# An antibody Fv at the strand and helix surface of KhpA

An aspartate on the last strand of the RNA-binding protein KhpA lay at the heart of the modelled site, beneath the antibody's heavy chain. Beside this acidic strand, helices and a glycine-rich loop presented basic and nonpolar side chains to the light chain.

Target sequence, possibly a single domain of the protein: MEELLITLVTGLVEDKAAVQVQKDEPNEEGVTVYHIHVAADDMGRVIGKQGRIAKAIRTVMRAAAVRVGEKIQVDID

Starting Fv: VH: QVQLVQSGAELKKPGASVKLSCKASGYTFTDYAISWVKQATGQGLEWIGEIRPSSGKTYYNEKFKGRATLTADKSTSTAYMELRSLRSEDSAVYFCARVSKSLGFLIWGTGTTVTVSS VL: DIQMTQSPSSLSASVGDRVTITCKASDHDFLGVAWYQQKPGQAPRLLISGDLERATGVPSRFSGSGTGKDYTLTISSLQPEDFATYYCQQHNLKYVTFGGGTKVEIK

A model of the two together, with the target as the first chain:
Amino acid sequence: MEELLITLVTGLVEDKAAVQVQKDEPNEEGVTVYHIHVAADDMGRVIGKQGRIAKAIRTVMRAAAVRVGEKIQVDID
Amino acid sequence: QVQLVQSGAELKKPGASVKLSCKASGYTFTDYAISWVKQATGQGLEWIGEIRPSSGKTYYNEKFKGRATLTADKSTSTAYMELRSLRSEDSAVYFCARVSKSLGFLIWGTGTTVTVSS
Amino acid sequence: DIQMTQSPSSLSASVGDRVTITCKASDHDFLGVAWYQQKPGQAPRLLISGDLERATGVPSRFSGSGTGKDYTLTISSLQPEDFATYYCQQHNLKYVTFGGGTKVEIK
Repeated sequence: MEELLITLVTGLVEDKAAVQVQKDEPNEEGVTVYHIHVAADDMGRVIGKQGRIAKAIRTVMRAAAVRVGEKIQVDID
Repeated sequence: QVQLVQSGAELKKPGASVKLSCKASGYTFTDYAISWVKQATGQGLEWIGEIRPSSGKTYYNEKFKGRATLTADKSTSTAYMELRSLRSEDSAVYFCARVSKSLGFLIWGTGTTVTVSS
Repeated sequence: DIQMTQSPSSLSASVGDRVTITCKASDHDFLGVAWYQQKPGQAPRLLISGDLERATGVPSRFSGSGTGKDYTLTISSLQPEDFATYYCQQHNLKYVTFGGGTKVEIK
């Protein structure tokens, strides 16, 4: 899951070295939050107009999570 | 558990200043920006500004620029908002919130009531 | 900056009703529109994130949609706990603007 998220985001950013991922423990609802941080100048590219790129990233991640039976949230900041 | 704990209620006179605090816990303080939001009684939400603790970078609503000052103390994981030259219309609840650029304001403090009266 | 015009300012509805709240941006230069619910005496609660996804723990009856300048929060079947004030919010990385709010009341 973490590697997939890194792969998706590093394909969109200029500063690949600034990309960092953190995985939380599952919360009380069993949801695992994946946090990915990017350089400030890359944030517009990763989110996209009207959030379209971020939504696409979450769709791919959610599909992958279903295959392993995991409930997830993706936080891009 | 991620939390934002805000300072207690303030009673001030016109022309005074107030400095509100917002202590973060349960996450790495420097990973996210903190926004401040005003809500006067019976009114909507009004964004004041935002600070990113890692860099100290700030953005302000033009309405509050020159009167509001946002700071952050990394050693105590605490964000501050100072509002100067208080007026009666500054009487409000002031929230802090942790900012995610993709999610929005998921984590909020419980708010601090500021009352400005002569 | 970008203004968010939210309508209606208030509405009355019955349990089970479909409720639609709209928000219109004054310009296109923003990255997302989020939606918040607020009950009296409480902090706002994120319902719909800036990419129009439901936040964790938000019931499936809430949905966000929109494109360009026009955004909609829909509650497909209003429940007793949904009587609250709702706010839209835009951001463009440097600036945040809230809509004026929509109060949803029991009919």

All structures and binding outcomes described here were predicted by computation, and none was measured. Binder residues are marked HC (heavy chain) or LC (light chain), and unmarked residues belong to the target. Numbering is sequential along each chain. Each variant carried one replacement and was compared with the current lead, initially the starting Fv.

## CDR-H3 over the acidic strand

HC S100L replaced a serine that hydrogen-bonded to Asp75. Predicted binding was weaker, and the replacement was dropped. The variant could not be placed on the target with confidence. Leucine probably suited this polar spot poorly, being larger than serine and lacking its hydroxyl.

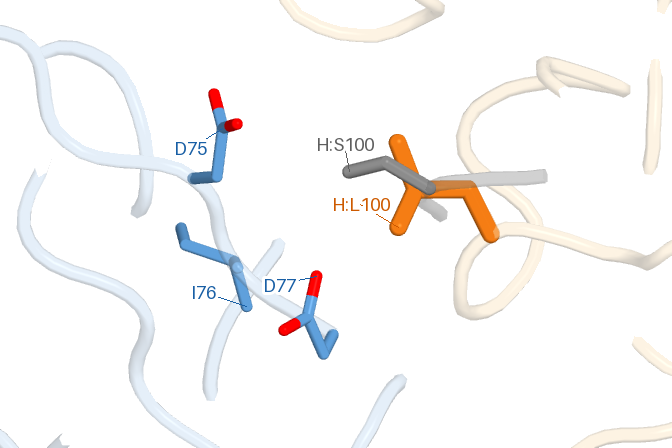
HC S100L is shown near Asp75, Ile76 and Asp77, with the old side chain in gray, the new one in orange and target residues in blue. Only one of the repeated predictions is pictured each time, with dashes for its possible hydrogen bonds; some don't hold up in repeat predictions, and the text doesn't count them.

HC L103R put a positive charge in place of a leucine that packed against Asp75. Computed binding went down, so the leucine stayed. No reliable pose emerged to explain why, although the nearby Arg58 and Arg62 may have offset any attraction to the aspartate.

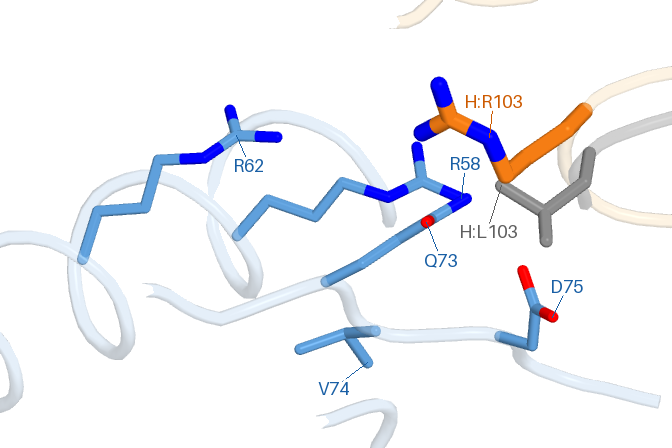
HC L103R is shown with Arg58, Arg62, Gln73, Val74 and Asp75.

## CDR-L1 at the glycine-rich loop

In CDR-L1, LC L31H altered a leucine that rested on Ile47 and shared a backbone hydrogen bond with Gly51. The modelled interface improved, and this variant became the current lead. Histidine kept both contacts and also packed on Gly48 and Lys49, while LC Glu53 gained a salt bridge to Lys55. A flat, polar ring plausibly fitted the exposed loop better than a branched hydrocarbon.

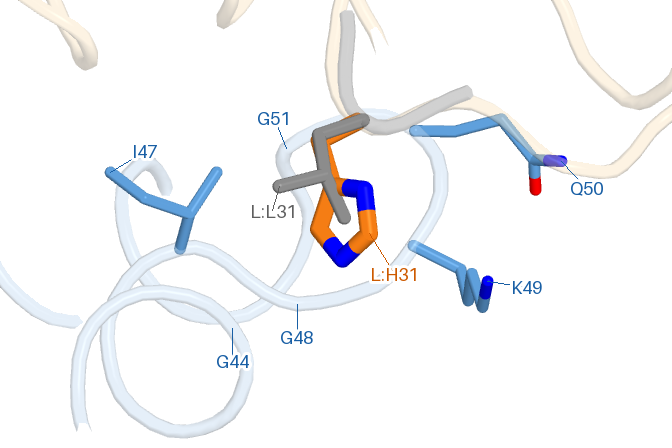
LC L31H is shown against Gly44, Ile47 and the loop from Gly48 to Gly51.

## CDR-H1 and CDR-H2 along the sheet

HC D31S shortened a CDR-H1 aspartate that, in the current lead, packed on His37. Predicted binding was essentially unchanged, and the replacement was not adopted. The serine met His37 through a backbone hydrogen bond, while the LC Glu53 bridge to Lys55 and the packing of LC Thr56 on Val31 disappeared. The negative charge at this position seemed dispensable.

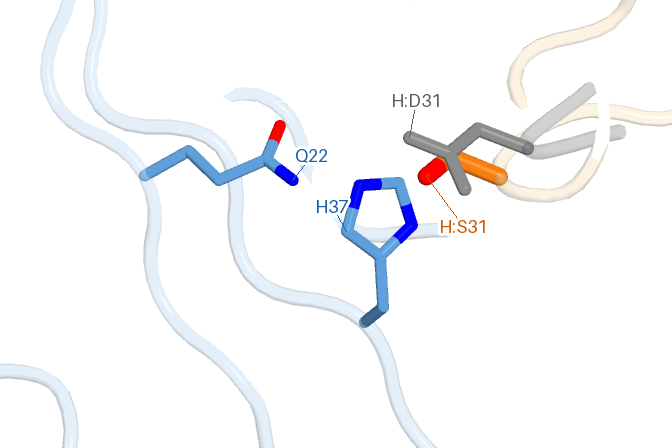
HC D31S is shown beside Gln22 and His37.

HC R52L exchanged the CDR-H2 arginine that formed a salt bridge with Asp77. It was predicted to diminish binding sharply and was discarded. Leucine made no consistent contact with the target, and LC Phe30 lost its packing on Gln50. The acidic end of the strand apparently needed a long, positively charged partner.

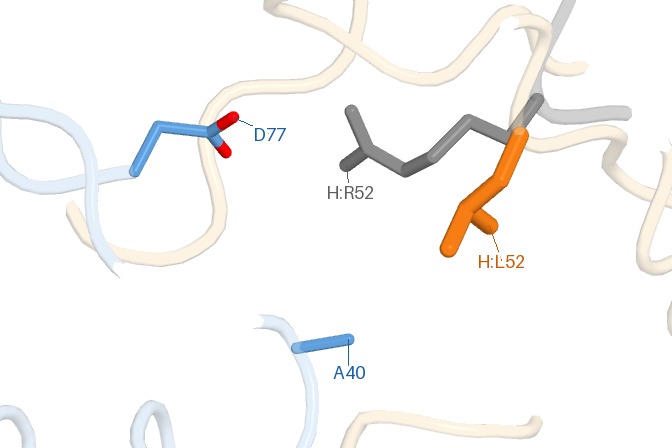
HC R52L is shown with Ala40 and Asp77.

## CDR-L2 and CDR-H3 between helix and strand

LC D51Y replaced a CDR-L2 aspartate that packed on Lys55 and Arg58 and formed a salt bridge with the latter. The change was computed to be favorable and was carried forward. Tyrosine lay against Ala54, Lys55, Arg58 and Val74 and hydrogen-bonded to the Val74 backbone. LC Glu53 took over the bridge to Arg58, and HC Lys101 gained packing on Asp77. Spanning helix and strand with an aromatic ring probably outweighed the losses: the HC Ser102 hydrogen bond to Arg58, and the contacts of LC Asp29 and LC His31 with Lys49.

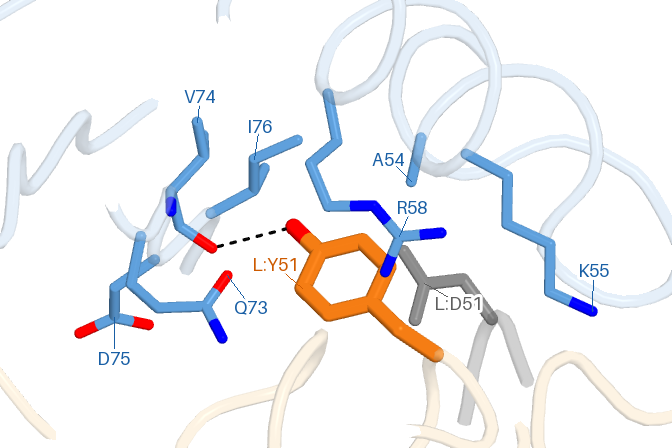
LC D51Y is shown among Ala54, Lys55, Arg58 and the strand from Gln73 to Ile76.

HC S100N offered a different polar group in place of the serine bonded to Asp75. Predicted binding was much weaker, and serine was retained. As with leucine, no dependable pose was obtained. Since asparagine can also donate hydrogen bonds, the two results suggested that small size mattered here and polarity alone was insufficient.

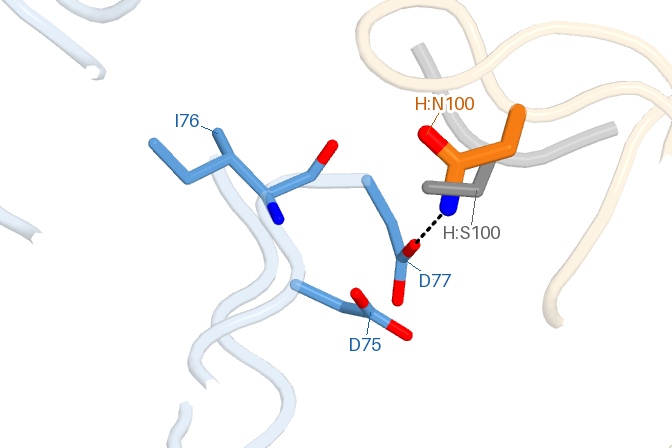
HC S100N is shown near Asp75, Ile76 and Asp77.

LC G50Y added an aromatic ring at a CDR-L2 glycine that only grazed Lys55. Computed binding went up substantially, making this variant the current lead. The tyrosine itself still hardly reached Lys55, so its direct contacts did not explain the gain. Elsewhere, LC Asp29 recovered its salt bridge to Lys49 and LC Leu93 gained packing on Ile47, while HC Lys101 stopped packing on Asp77. The ring may have acted indirectly, by steadying the surrounding binder loops.

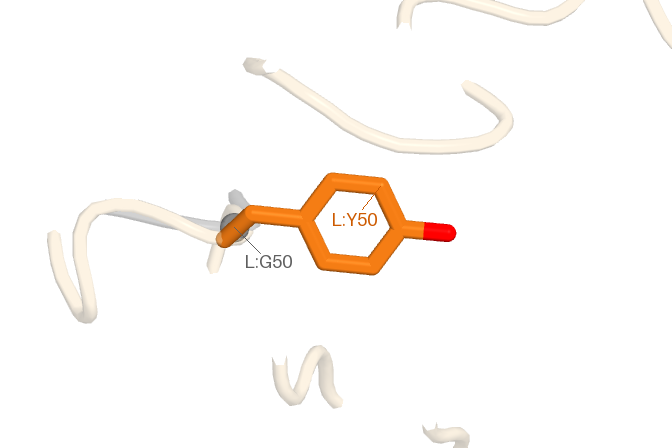
LC G50Y is shown alone, with no target residue close enough to be drawn.

HC K101Y changed a CDR-H3 lysine that packed on Met43 and made a backbone hydrogen bond to Asp77. The modelled interface deteriorated, and the lead was kept. Tyrosine covered Met43 and Ile47, but the bond to Asp77 was gone and LC Leu93 no longer touched Ile47. New hydrogen bonds from HC Ser102 to Asp75 and LC Glu53 to Gln73 did not compensate. The ring may have competed with the light chain for the same nonpolar patch.

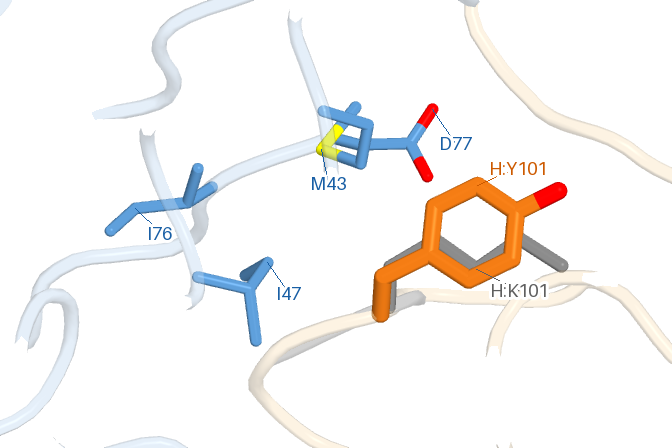
HC K101Y is shown with Met43, Ile47, Ile76 and Asp77.

At the rim of the site, LC T56V removed the hydroxyl from a CDR-L2 threonine that lightly brushed Asn27 and Glu29. Computed binding held about level, and the replacement was not taken up. Valine remained just as peripheral, which probably explained why the hydroxyl made little difference.

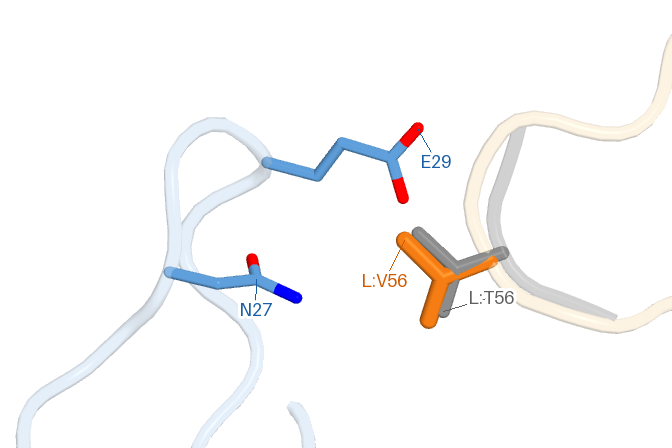
LC T56V is shown near Asn27 and Glu29.

## CDR-H3 at Gln73 and Asp75

HC L103R was tested again on the current lead, where the leucine packed on both Gln73 and Asp75. It was computed to be strongly unfavorable and was set aside. Arginine kept that packing and formed a salt bridge with Asp75, but LC Tyr51 lost its packing on Val74 and LC Gly57 its backbone hydrogen bond to Glu29. HC Tyr32 shifted its packing from His37 to His35, and LC His31 regained Lys49. The new charge pair apparently could not repay the disturbance around it.

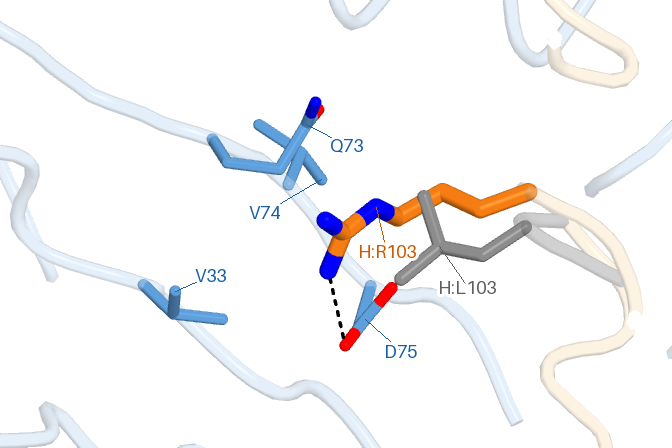
HC L103R is shown with Val33, Gln73, Val74 and Asp75.

HC L103N swapped the same leucine, lying over Gln73 and Asp75, for a neutral amide of similar size. Predicted binding fell steeply, so leucine remained. Asparagine hydrogen-bonded to Arg58, Asp75 and the Val74 backbone in place of the original packing. LC Tyr51 again lost its packing on Val74, and LC Leu93 lost Ile47. Together with the arginine variants, this suggested that the position needed nonpolar packing more than polar bonds, whose partners must first shed water.

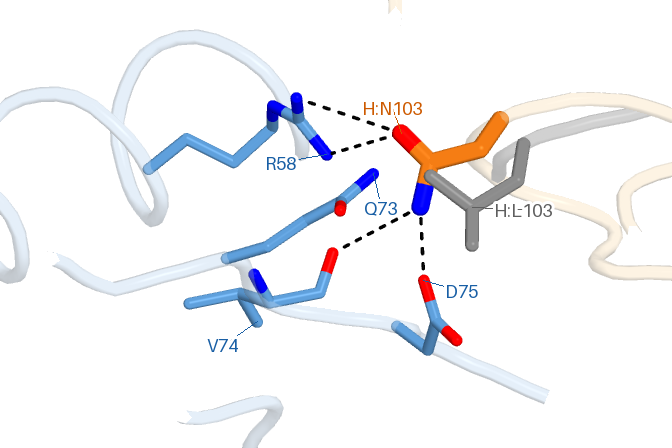
HC L103N is shown with Arg58, Gln73, Val74 and Asp75.

## CDR-L3 and CDR-L1 from Met43 to Gln50

LC L93W enlarged the CDR-L3 leucine that packed on Met43 and Ile47. It was predicted to diminish binding markedly and was not kept. The pose was too uncertain to assign new contacts, but the indole may have been too bulky for this part of the helix.

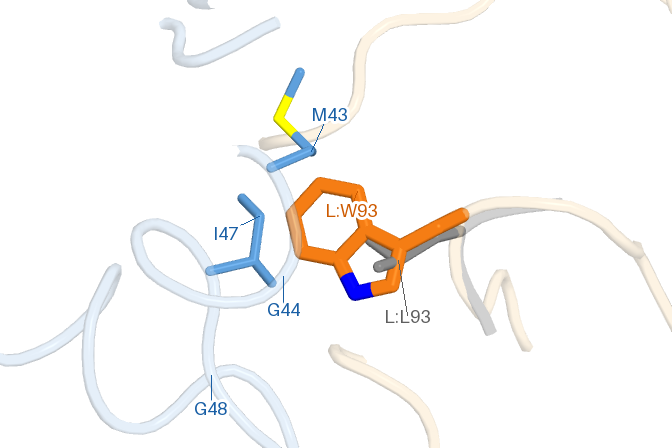
LC L93W is laid onto the earlier design's pose, beside Met43, Gly44, Ile47 and Gly48.

LC L93V instead shortened that leucine on Met43 and Ile47. Computed binding went down, leaving the lead unchanged. Valine touched only Met43. LC Gly68 lost its backbone hydrogen bond to Gln50, while LC Glu53 gained a hydrogen bond to Gln73. Leucine thus seemed long enough to span the patch without crowding it.

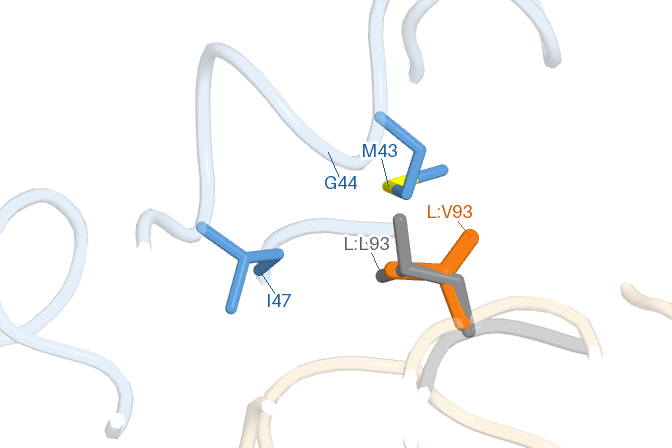
LC L93V is shown with Met43, Gly44 and Ile47.

LC F30I replaced a CDR-L1 phenylalanine that packed on Gln50 and shared a backbone hydrogen bond with it. The modelled interface neither improved nor deteriorated appreciably, and phenylalanine was retained. Isoleucine kept the backbone bond but not the packing, and LC Leu93 gained contact with Gly44. The main chain probably mattered more here than the ring.

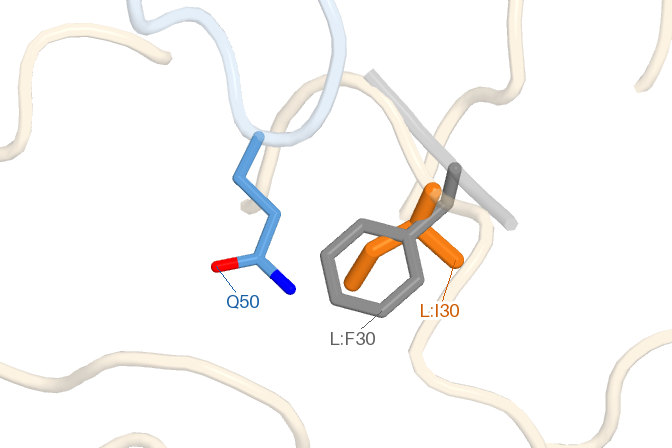
LC F30I is shown beside Gln50.

## The assembled interface

The best design overall combined LC L31H, LC D51Y and LC G50Y with the original heavy chain. Its predicted binding was much stronger than that of the starting Fv, and its interface was modelled with confidence.

Final Fv: VH: QVQLVQSGAELKKPGASVKLSCKASGYTFTDYAISWVKQATGQGLEWIGEIRPSSGKTYYNEKFKGRATLTADKSTSTAYMELRSLRSEDSAVYFCARVSKSLGFLIWGTGTTVTVSS VL: DIQMTQSPSSLSASVGDRVTITCKASDHDFHGVAWYQQKPGQAPRLLISYYLERATGVPSRFSGSGTGKDYTLTISSLQPEDFATYYCQQHNLKYVTFGGGTKVEIK

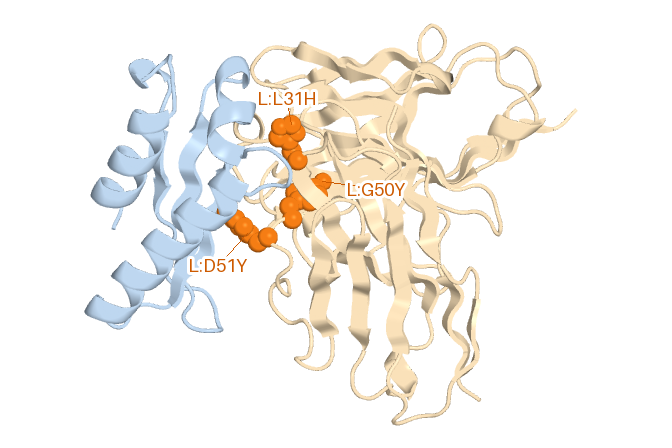
The whole final complex is shown with the target in pale blue, the binder in pale orange and side chains that differ from the start as orange spheres.

Along the acidic strand, the predictions favored a small hydroxyl facing Asp75 (HC Ser100), a long cation at Asp77 (HC Arg52) and nonpolar packing over Gln73 and Asp75 (HC Leu103). HC Tyr32 and HC Ser102, never varied, supplied further hydrogen bonds to this strand. On Met43 and Ile47, the preferred partner was a medium-sized aliphatic side chain (LC Leu93), with lysine rather than tyrosine alongside it at HC 101.

The glycine-rich loop was best served in the models by a polar ring (LC His31) and backbone pairing with Gln50 and Gly51. Between helix and strand, the predictions favored LC Tyr51, with LC Glu53 pairing with Arg58 and Arg62, and with LC Tyr50 in an apparently indirect role. HC 31, LC 30 and LC 56 each tolerated the one replacement tried. The predictions argued against enlarging HC Ser100, making HC Arg52 nonpolar, resizing LC Leu93, or trading the packing of HC Leu103 for polar bonds, however complementary those bonds appeared.